# Redesigning a nanobody against a DUF4398 domain-containing protein

The target is a DUF4398 domain-containing protein from Gammaproteobacteria, possibly a single domain of it.

Target sequence: MNNYLKPFAIGSLIVCLAACSPPAQEPDVDLVVLKQEIQQHTERLYWIHLRLDTASTEIADAQAAAQEGNVSAAGYHAGEAYRSIERADEALLELGEQLQKMVNLDQR

Starting nanobody, numbered sequentially along the chain shown: QVQLVESGGGLVQAGGSLRLSCAASGRTSSIDDVGWFRQAPGKEREIVGAINWSRGNTYYADSVRGRVTISRDYAQNTVYLQMNSLKPEDTAVYYCAALAYDYDDDSGYYKERTYWGQGTQVTVSS

Here is the predicted structure of the unmutated complex.
């Protein structure tokens, strides 16, 4: 029976408990959570890129139709390009607002 | 609302090929884009590639470029991911996701929403 270990263990436990007291006020916004938010925003950039690439294709088709004198097709493709750009712009503005929220958390 | 179901996952030897399917149902006319993502154990989810639903424009991540092809069958509301020259590092759960322009009850507007499938496991053995 070695009772002297109990006092030593109690002393170490007390120090550990004090050191483990959770202050939690750090902007230690969990680095895991921050990385996950950045990942989600990165995914949004890929969607935006695809829409802009699609708009570029429609513009090329509008230009080709215009060179052929096909006014109706040129107008159609220009309209489709505008819609793709509009949706990309909406997504980009939302992304900017969310990134600003992240900057504000860092400043507190 | 849009529902997505992935299929075609399984076990394959390195160097082999596999074709995944993502079947869409519900309000599929509201789909703008479909993407493939993957998540390996202990890693963050990453994009594999994406396709614009109506035009077929594609994007591929550098890690898979040249080894994958995304295509769609508009009549069947299905997007495919063809993977070739598979490596053990391609082992992951593969998810499809759709961006759809859908009604938002809270705002009273149509808004973009992302819908996810449940995933399909791909395991590439050495």
């Amino acid at each position: 029976m070695n009772n002297y270990l109990k006092p030593f263990a109690i002393g170490s436990l007390i120090v550990c408990l004090a050191a483990c007291s959770p202050p939690a006020q750090e902007p230690d916004v969990d680095l895991v959570v921050l990385k996950q938010e950045i990942q989600q925003h990165t995914e949004r950039l890929y969607w935006i890129h695809l829409r802009l690439d699609t708009a570029s294709t429609e513009i090329a088709d509008a230009q080709a139709a215009a060179q052929e004198g096909n006014v109706s097709a040129a107008g159609y493709h220009a309209g489709e390009a505008y819609r793709s750009i509009e949706r990309a712009d909406e997504a980009l503005l939302e992304l900017g607002e969310q990134l600003q929220k992240m900057v504000n958390l860092d400043q507190r | 609302q849009v529902q997505l179901v992935e299929s075609g996952g399984g076990l394959v030897q390195a160097g082999g090929s596999l074709r995944l399917s993502c079947a869409a149902s519900g309000r599929t006319s509201s789909i703008d884009d479909v993407g493939w993502f993957r998540q390996a154990p202990g890693k963050e989810r990453e994009i594999v590639g994406a396709i614009n639903w109506s035009r077929g424009n594609t994007y591929y991540a550098d890690s898979v470029r040249g080894r994958v092809t995304i295509s769609r069958d508009y009549a069947q509301n299905t997007v495919y991911l063809q993977m070739n020259s598979l490596k053990p590092e391609d082992t992951a759960v593969y998810y499809c996701a759709a961006l759809a322009y859908d009604y938002d009850d809270d705002s009273g507007y149509y808004k973009e929403r992302t819908y996810w499938g449940q995933g399909t496991q791909v395991t590439v053995s050495s």

The structures here are computed, and so is every effect, obtained by comparing the interface scores a structure prediction model gives each design; nothing was measured.

## L99N

Against the target, the L99N variant is predicted to perform better than the starting design, so it becomes the incumbent. Residue 99 is in CDR3, where the binder's Leu99 rests against the target's Trp47. Asn99 rests against the same residue, so the contacts alone don't explain the gain. One inference is that a polar side chain suits this spot better than a greasy one, since charged and polar groups lie close by.

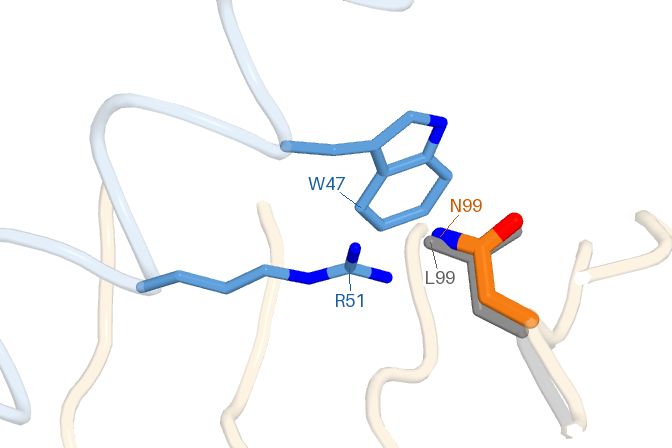
The L99N edit, with the old side chain in gray, the new one in orange, and the target's Trp47 and Arg51 in blue. The close-ups each come from a single predicted structure, whose polar contacts are dashed; the text counts only contacts that most of the models share.

## N99F

The N99F variant — drop; it is predicted to bind the target far worse, and the incumbent keeps Asn99. This mutant revisits the same CDR3 position with a large aromatic side chain. Phe99 still meets the target's Trp47 and adds a contact with the target's Arg51, so it touches more and yet does worse. Phe is bulky and has no polar group to offer, which probably costs more here than the extra contact returns. That fits Leu99 also trailing Asn99.

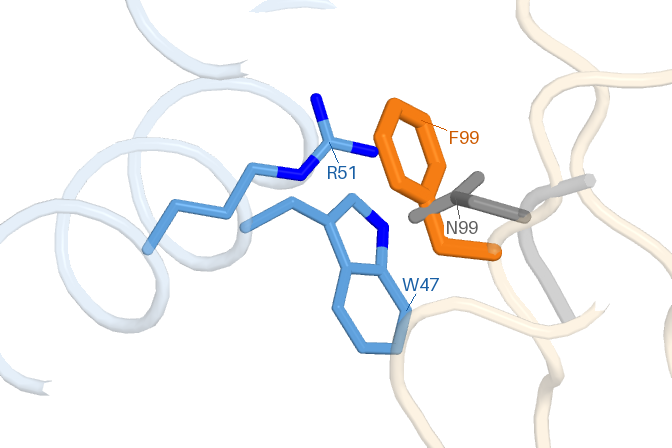
The N99F edit beside the target's Trp47 and Arg51.

## T58L

It is through T58L that the binder is modified next, and its predicted affinity for the target holds about steady; the incumbent stays as it is. Thr58 belongs to CDR2 and only grazes the target's Leu50. Leu58 is greasier, which might be expected to help beside another leucine, but it too makes only a glancing contact. The likely reading is that this side chain sits too far out for its chemistry to matter much.

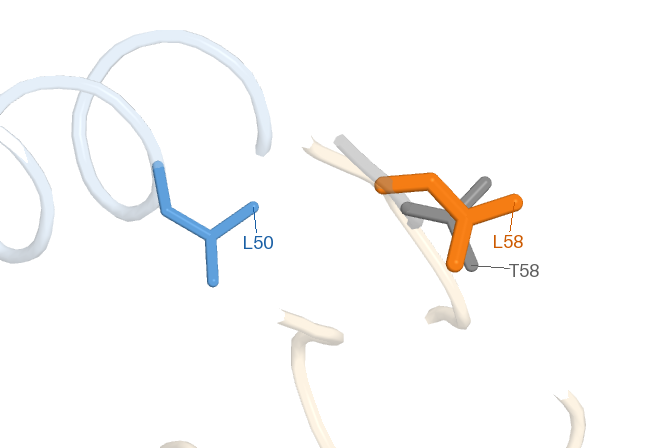
The T58L edit beside the target's Leu50.

## S54Y

The complex formed by the target and the binder bearing S54Y is likely little different from the one with the incumbent, which is retained. Ser54, in CDR2, brushes the target's Arg83 and does little else. Tyr54 is much larger and could in principle lie against an arginine, but in the model it settles on no lasting partner. Losing a marginal contact and gaining none is consistent with a flat result.

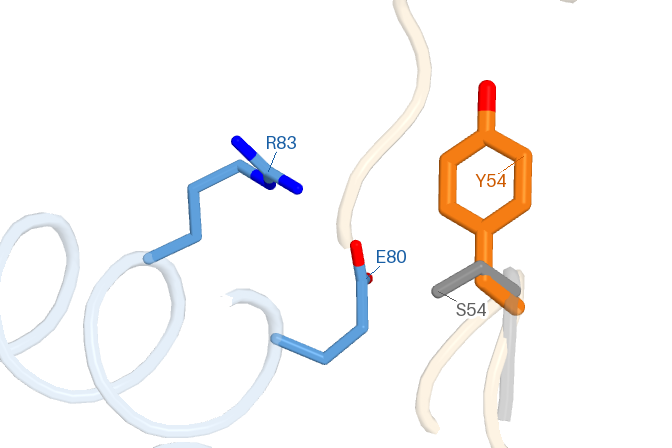
The S54Y edit beside the target's Glu80 and Arg83.

## Y101F

The Y101F variant is predicted to keep roughly the affinity of the incumbent, which is not replaced. Tyr101, in CDR3, lies against the target's Arg87. Phe101 keeps that contact and reaches the target's Arg51 as well. Elsewhere on the binder, Asp32 forms a salt bridge with Arg51, Asn99 hydrogen-bonds to Arg51, and Ala97 touches Trp47. None of this moves the prediction much. Since the edit removes only a hydroxyl, the aromatic ring is probably the part that counts here.

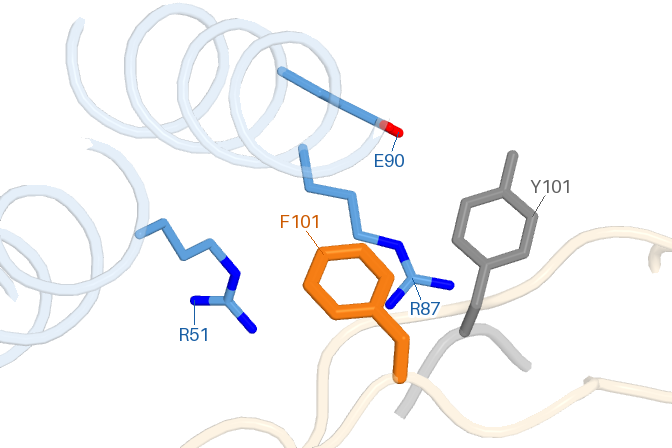
The Y101F edit beside the target's Arg51, Arg87 and Glu90.

## D33N

I'd call D33N neutral for binding the target, as far as the prediction goes, and the incumbent keeps Asp33. This CDR1 residue touches the target's Trp47 and Leu50 and forms a salt bridge with the target's Arg51. Asn33 has no charge, so it keeps the two contacts and loses the salt bridge. Meanwhile the neighboring Asp32 of the binder picks up a salt bridge with the same arginine, which may be why the loss goes unnoticed. Smaller shifts accompany it: the binder's Asn57 trades a hydrogen bond to the target's Thr57 for one to Thr54, and Ala97 now touches Trp47.

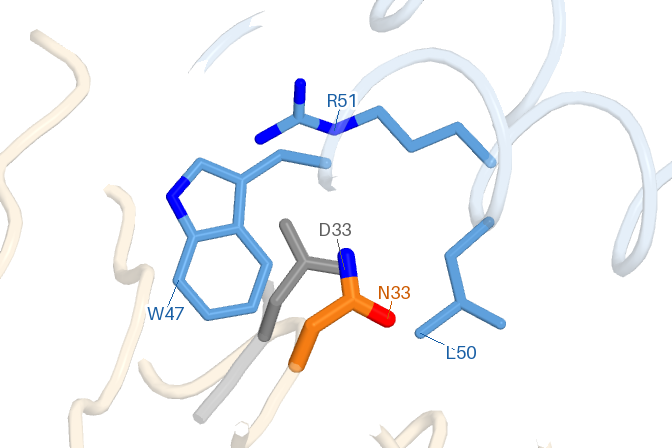
The D33N edit beside the target's Trp47, Leu50 and Arg51.

## R55D

Against the target, the R55D variant is predicted to perform far worse than the incumbent, which keeps its arginine. Arg55, in CDR2, touches the target's Thr54 and Glu58 and forms salt bridges with Glu58 and Asp61. Asp55 reverses the charge, and the model can no longer place the binder reliably, so there are no new contacts to read. The simplest inference is that a negative side chain facing two acids swaps attraction for repulsion.

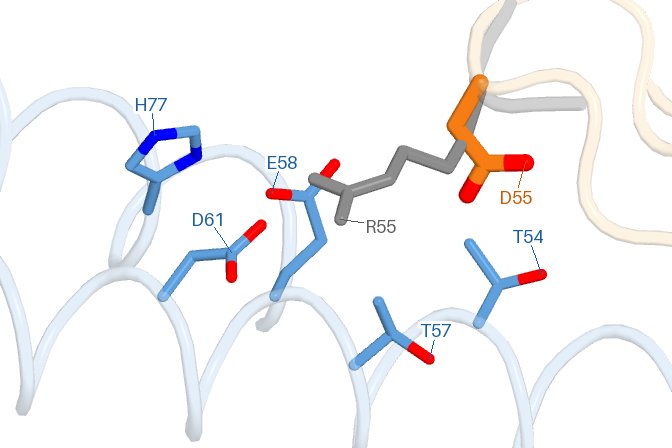
The R55D edit, laid onto the earlier design's pose, beside the target's Thr54, Thr57, Glu58, Asp61 and His77.

## G35S

The G35S variant — no clear gain, no clear loss, by prediction; the incumbent stands. Gly35 is in CDR1 and comes only marginally near the target's Trp47. Ser35 brings a hydroxyl and hydrogen-bonds to that tryptophan, while the binder's Tyr101 gains a hydrogen bond to the target's Glu90. Against that, the binder's Asp33 gives up its contact with Trp47. The gains and the loss may roughly cancel.

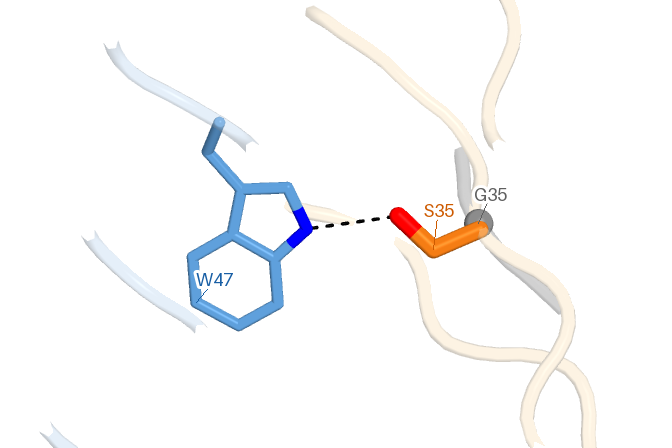
The G35S edit beside the target's Trp47.

## K111V

It is through K111V that the binder is modified, and its predicted affinity for the target falls; the incumbent keeps Lys111. This CDR3 lysine forms a salt bridge with the target's Glu94. Val111 is uncharged and shorter, and it finds no stable partner. The lost charge pairing is the likely reason, as nothing else at the interface is seen to make up for it.

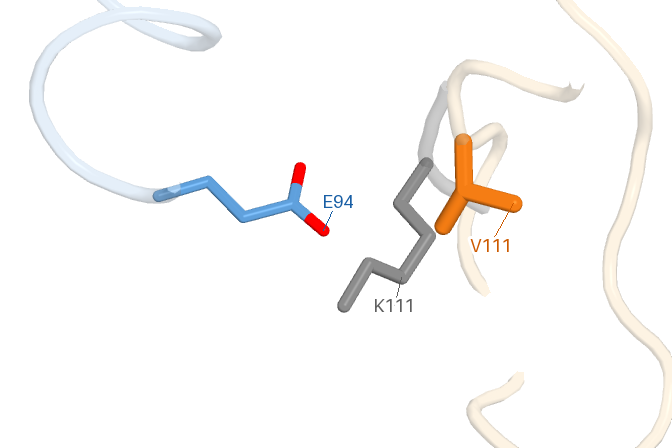
The K111V edit beside the target's Glu94.

## E112G

The complex formed by the target and the binder bearing E112G is likely looser than with the incumbent, so Glu112 remains. Also in CDR3, Glu112 forms salt bridges with two target arginines, Arg51 and Arg87. Gly112 has no side chain to do this and makes no lasting contact. The binder's Tyr101 does gain a hydrogen bond to the target's Glu90, but that evidently doesn't compensate. The loss of a negative charge between two positive ones probably accounts for the drop.

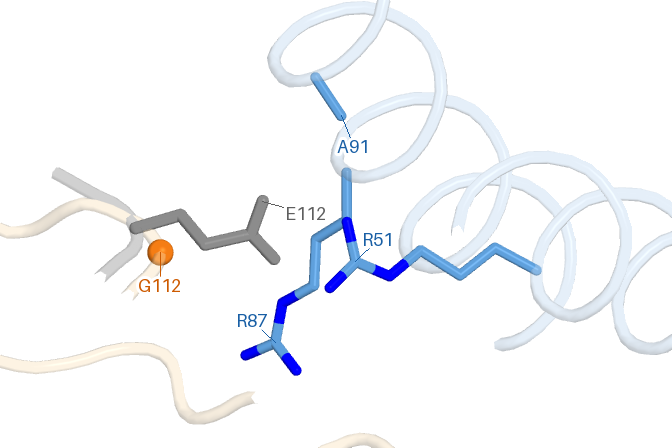
The E112G edit beside the target's Arg51, Arg87 and Ala91.

## D33Y

The D33Y variant is predicted to gain a great deal of affinity for the target, and it becomes the new incumbent, carrying Asn99 along with Tyr33. Asp33 touched Trp47 and Leu50 and paired with Arg51. Tyr33 touches all three target residues, and its side chain hydrogen-bonds to the backbone of Leu50 and Arg51 and to Thr54.

The rest of the interface adjusts. The binder's Asp32 now contacts Arg51 and forms a salt bridge with it, and Ala50 meets the target's Tyr46. In exchange, Arg55 loses its contact with Thr54, and Asn57 loses its hydrogen bonds to Asp53 and Thr57. Tyrosine's combination of a large aromatic ring and a hydroxyl likely explains the gain, as the smaller Asn33 only held level.

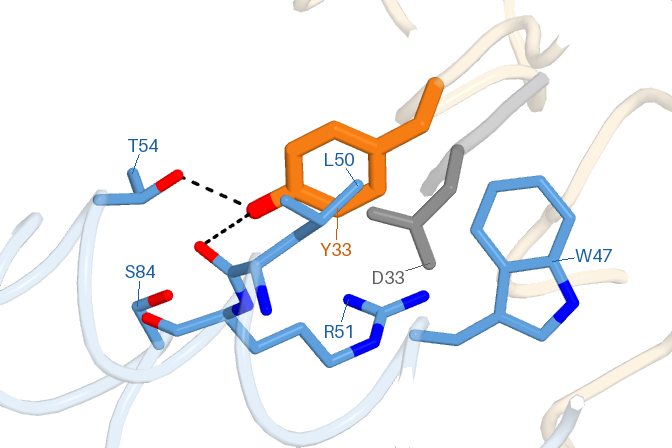
The D33Y edit beside the target's Trp47, Leu50, Arg51, Thr54 and Ser84.

## N57A

I'd call N57A neutral for binding the target, again by prediction, and the incumbent keeps Asn57. With Tyr33 in place, this CDR2 asparagine does no more than skim the target's Asp53. Ala57 is smaller and makes no lasting contact at all. There was little left to lose here, which fits the flat outcome.

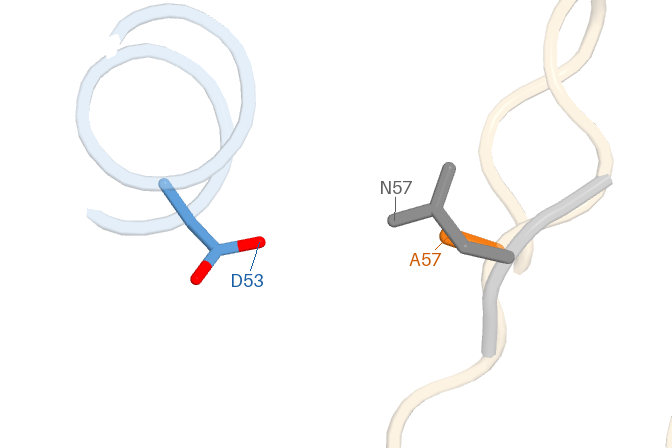
The N57A edit beside the target's Asp53.

## Y33K

Against the target, the Y33K variant is predicted to perform far worse than the incumbent, so Tyr33 stays. The edit removes the ring that touches Trp47, Leu50 and Arg51, along with the hydrogen bonds to Thr54 and to the backbone of Leu50 and Arg51. With Lys33 the model finds no dependable placement for the binder. Lysine is long but not aromatic, and its positive charge is probably unwelcome close to the target's Arg51.

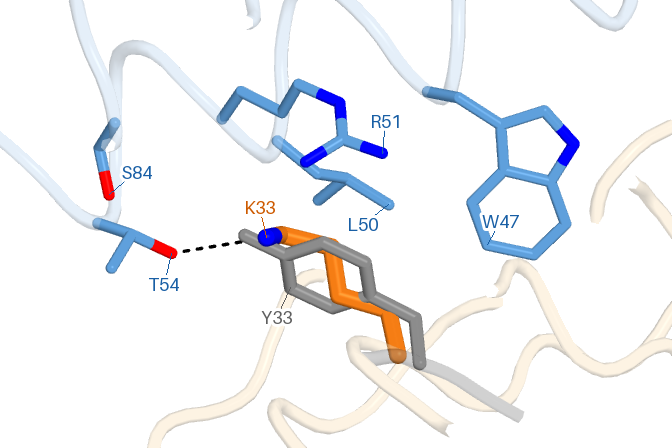
The Y33K edit beside the target's Trp47, Leu50, Arg51, Thr54 and Ser84.

## N52K

The N52K variant — drop; it is predicted to bind the target worse, and the incumbent keeps Asn52. Asn52, in CDR2, hydrogen-bonds to the target's Thr54. Lys52 is left with only a passing contact there. The binder's Glu44 gains a salt bridge with the target's Lys35, but the prediction still drops. A compact polar side chain seems to suit this spot better than a long charged one.

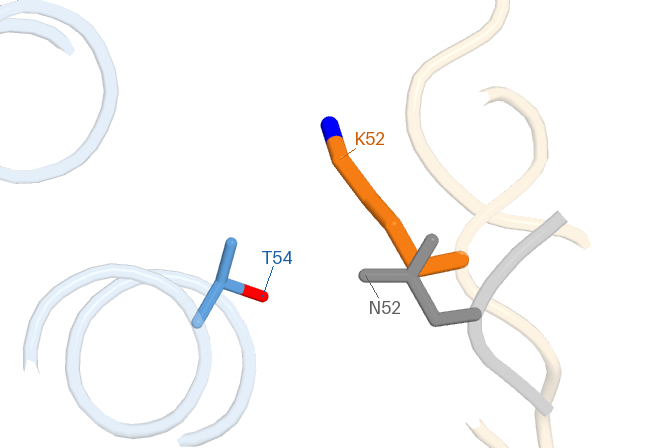
The N52K edit beside the target's Thr54.

## Y110E

It is through Y110E that the binder is modified, and its predicted affinity for the target falls; the incumbent keeps Tyr110. In CDR3, Tyr110 lightly touches the target's Glu90. Glu110 forms a salt bridge with the target's Arg87, and the binder's Glu44 again pairs with Lys35. On contacts alone this should look like progress, so they don't explain the result. A negative charge brought near Glu90 may be part of the cost, but that is only a possibility.

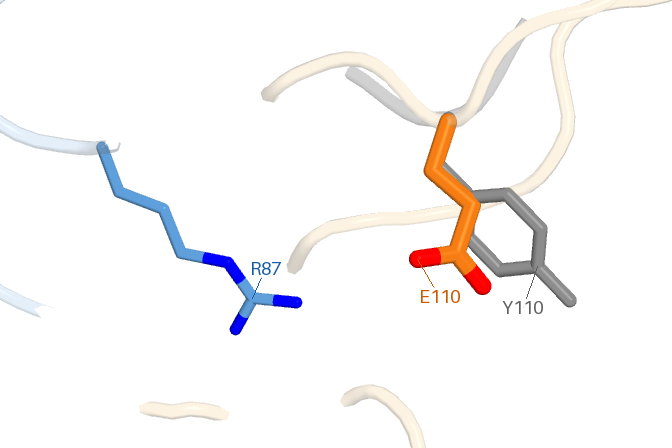
The Y110E edit beside the target's Arg87.

## N57R

The complex formed by the target and the binder bearing N57R is likely much the same as with the incumbent, which is unchanged. Arg57 turns a faint touch on the target's Asp53 into a salt bridge and adds a contact with the target's Thr57. Ala57 lost the touch and also came out level, so this position appears tolerant, and contacts made here seem to carry little weight.

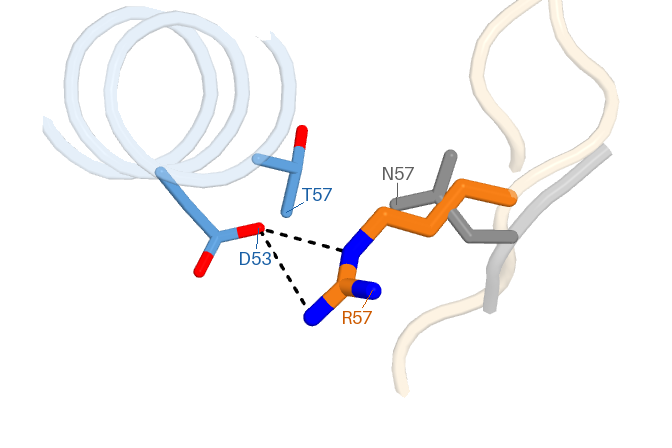
The N57R edit beside the target's Asp53 and Thr57.

## The final design

The best design carries L99N + D33Y and is predicted to bind far better than the start. Each edit helped when it was added, D33Y by much the larger step.

Final sequence: QVQLVESGGGLVQAGGSLRLSCAASGRTSSIDYVGWFRQAPGKEREIVGAINWSRGNTYYADSVRGRVTISRDYAQNTVYLQMNSLKPEDTAVYYCAANAYDYDDDSGYYKERTYWGQGTQVTVSS

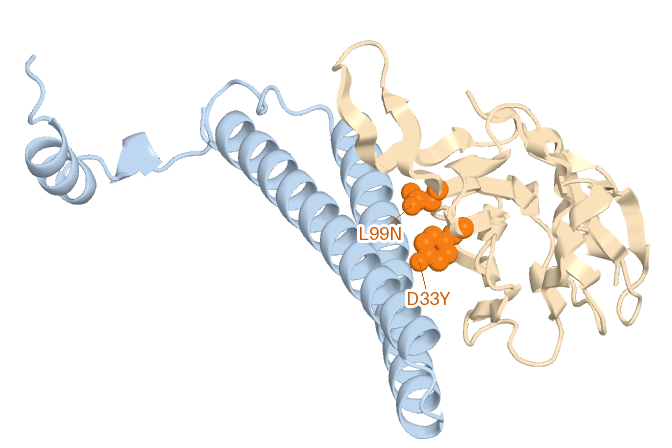
The whole final complex, with the target in pale blue, the binder in pale orange, and the side chains that differ from the start as orange spheres.

## What this target wants from a binder

The predictions favor a binder centered on the target's Trp47, Leu50 and Arg51, with matched charges around them. Position 33 matters most among those tried: it favors tyrosine, tolerates aspartate or asparagine at a lower level, and should not be lysine. Position 99 favors a small polar residue, with asparagine ahead of leucine and far ahead of phenylalanine.

Charge needs to be placed with care. Position 55 wants a positive side chain facing Glu58 and Asp61, and aspartate there is strongly disfavored. Lys111 and Glu112 also look worth keeping, each opposite target residues of the other sign. Yet a new salt bridge is no guarantee, as Y110E fell despite forming one and N57R gained nothing from its own.

Position 52 favors asparagine over lysine, and position 101 needs an aromatic ring more clearly than a hydroxyl, though only tyrosine and phenylalanine were compared. Positions 35, 54, 57 and 58 accept the changes tried with little effect, so they offer room for other goals. Phe37, Arg45 and Tyr59 also contact the target in the final model, but they were never varied, so their importance remains open.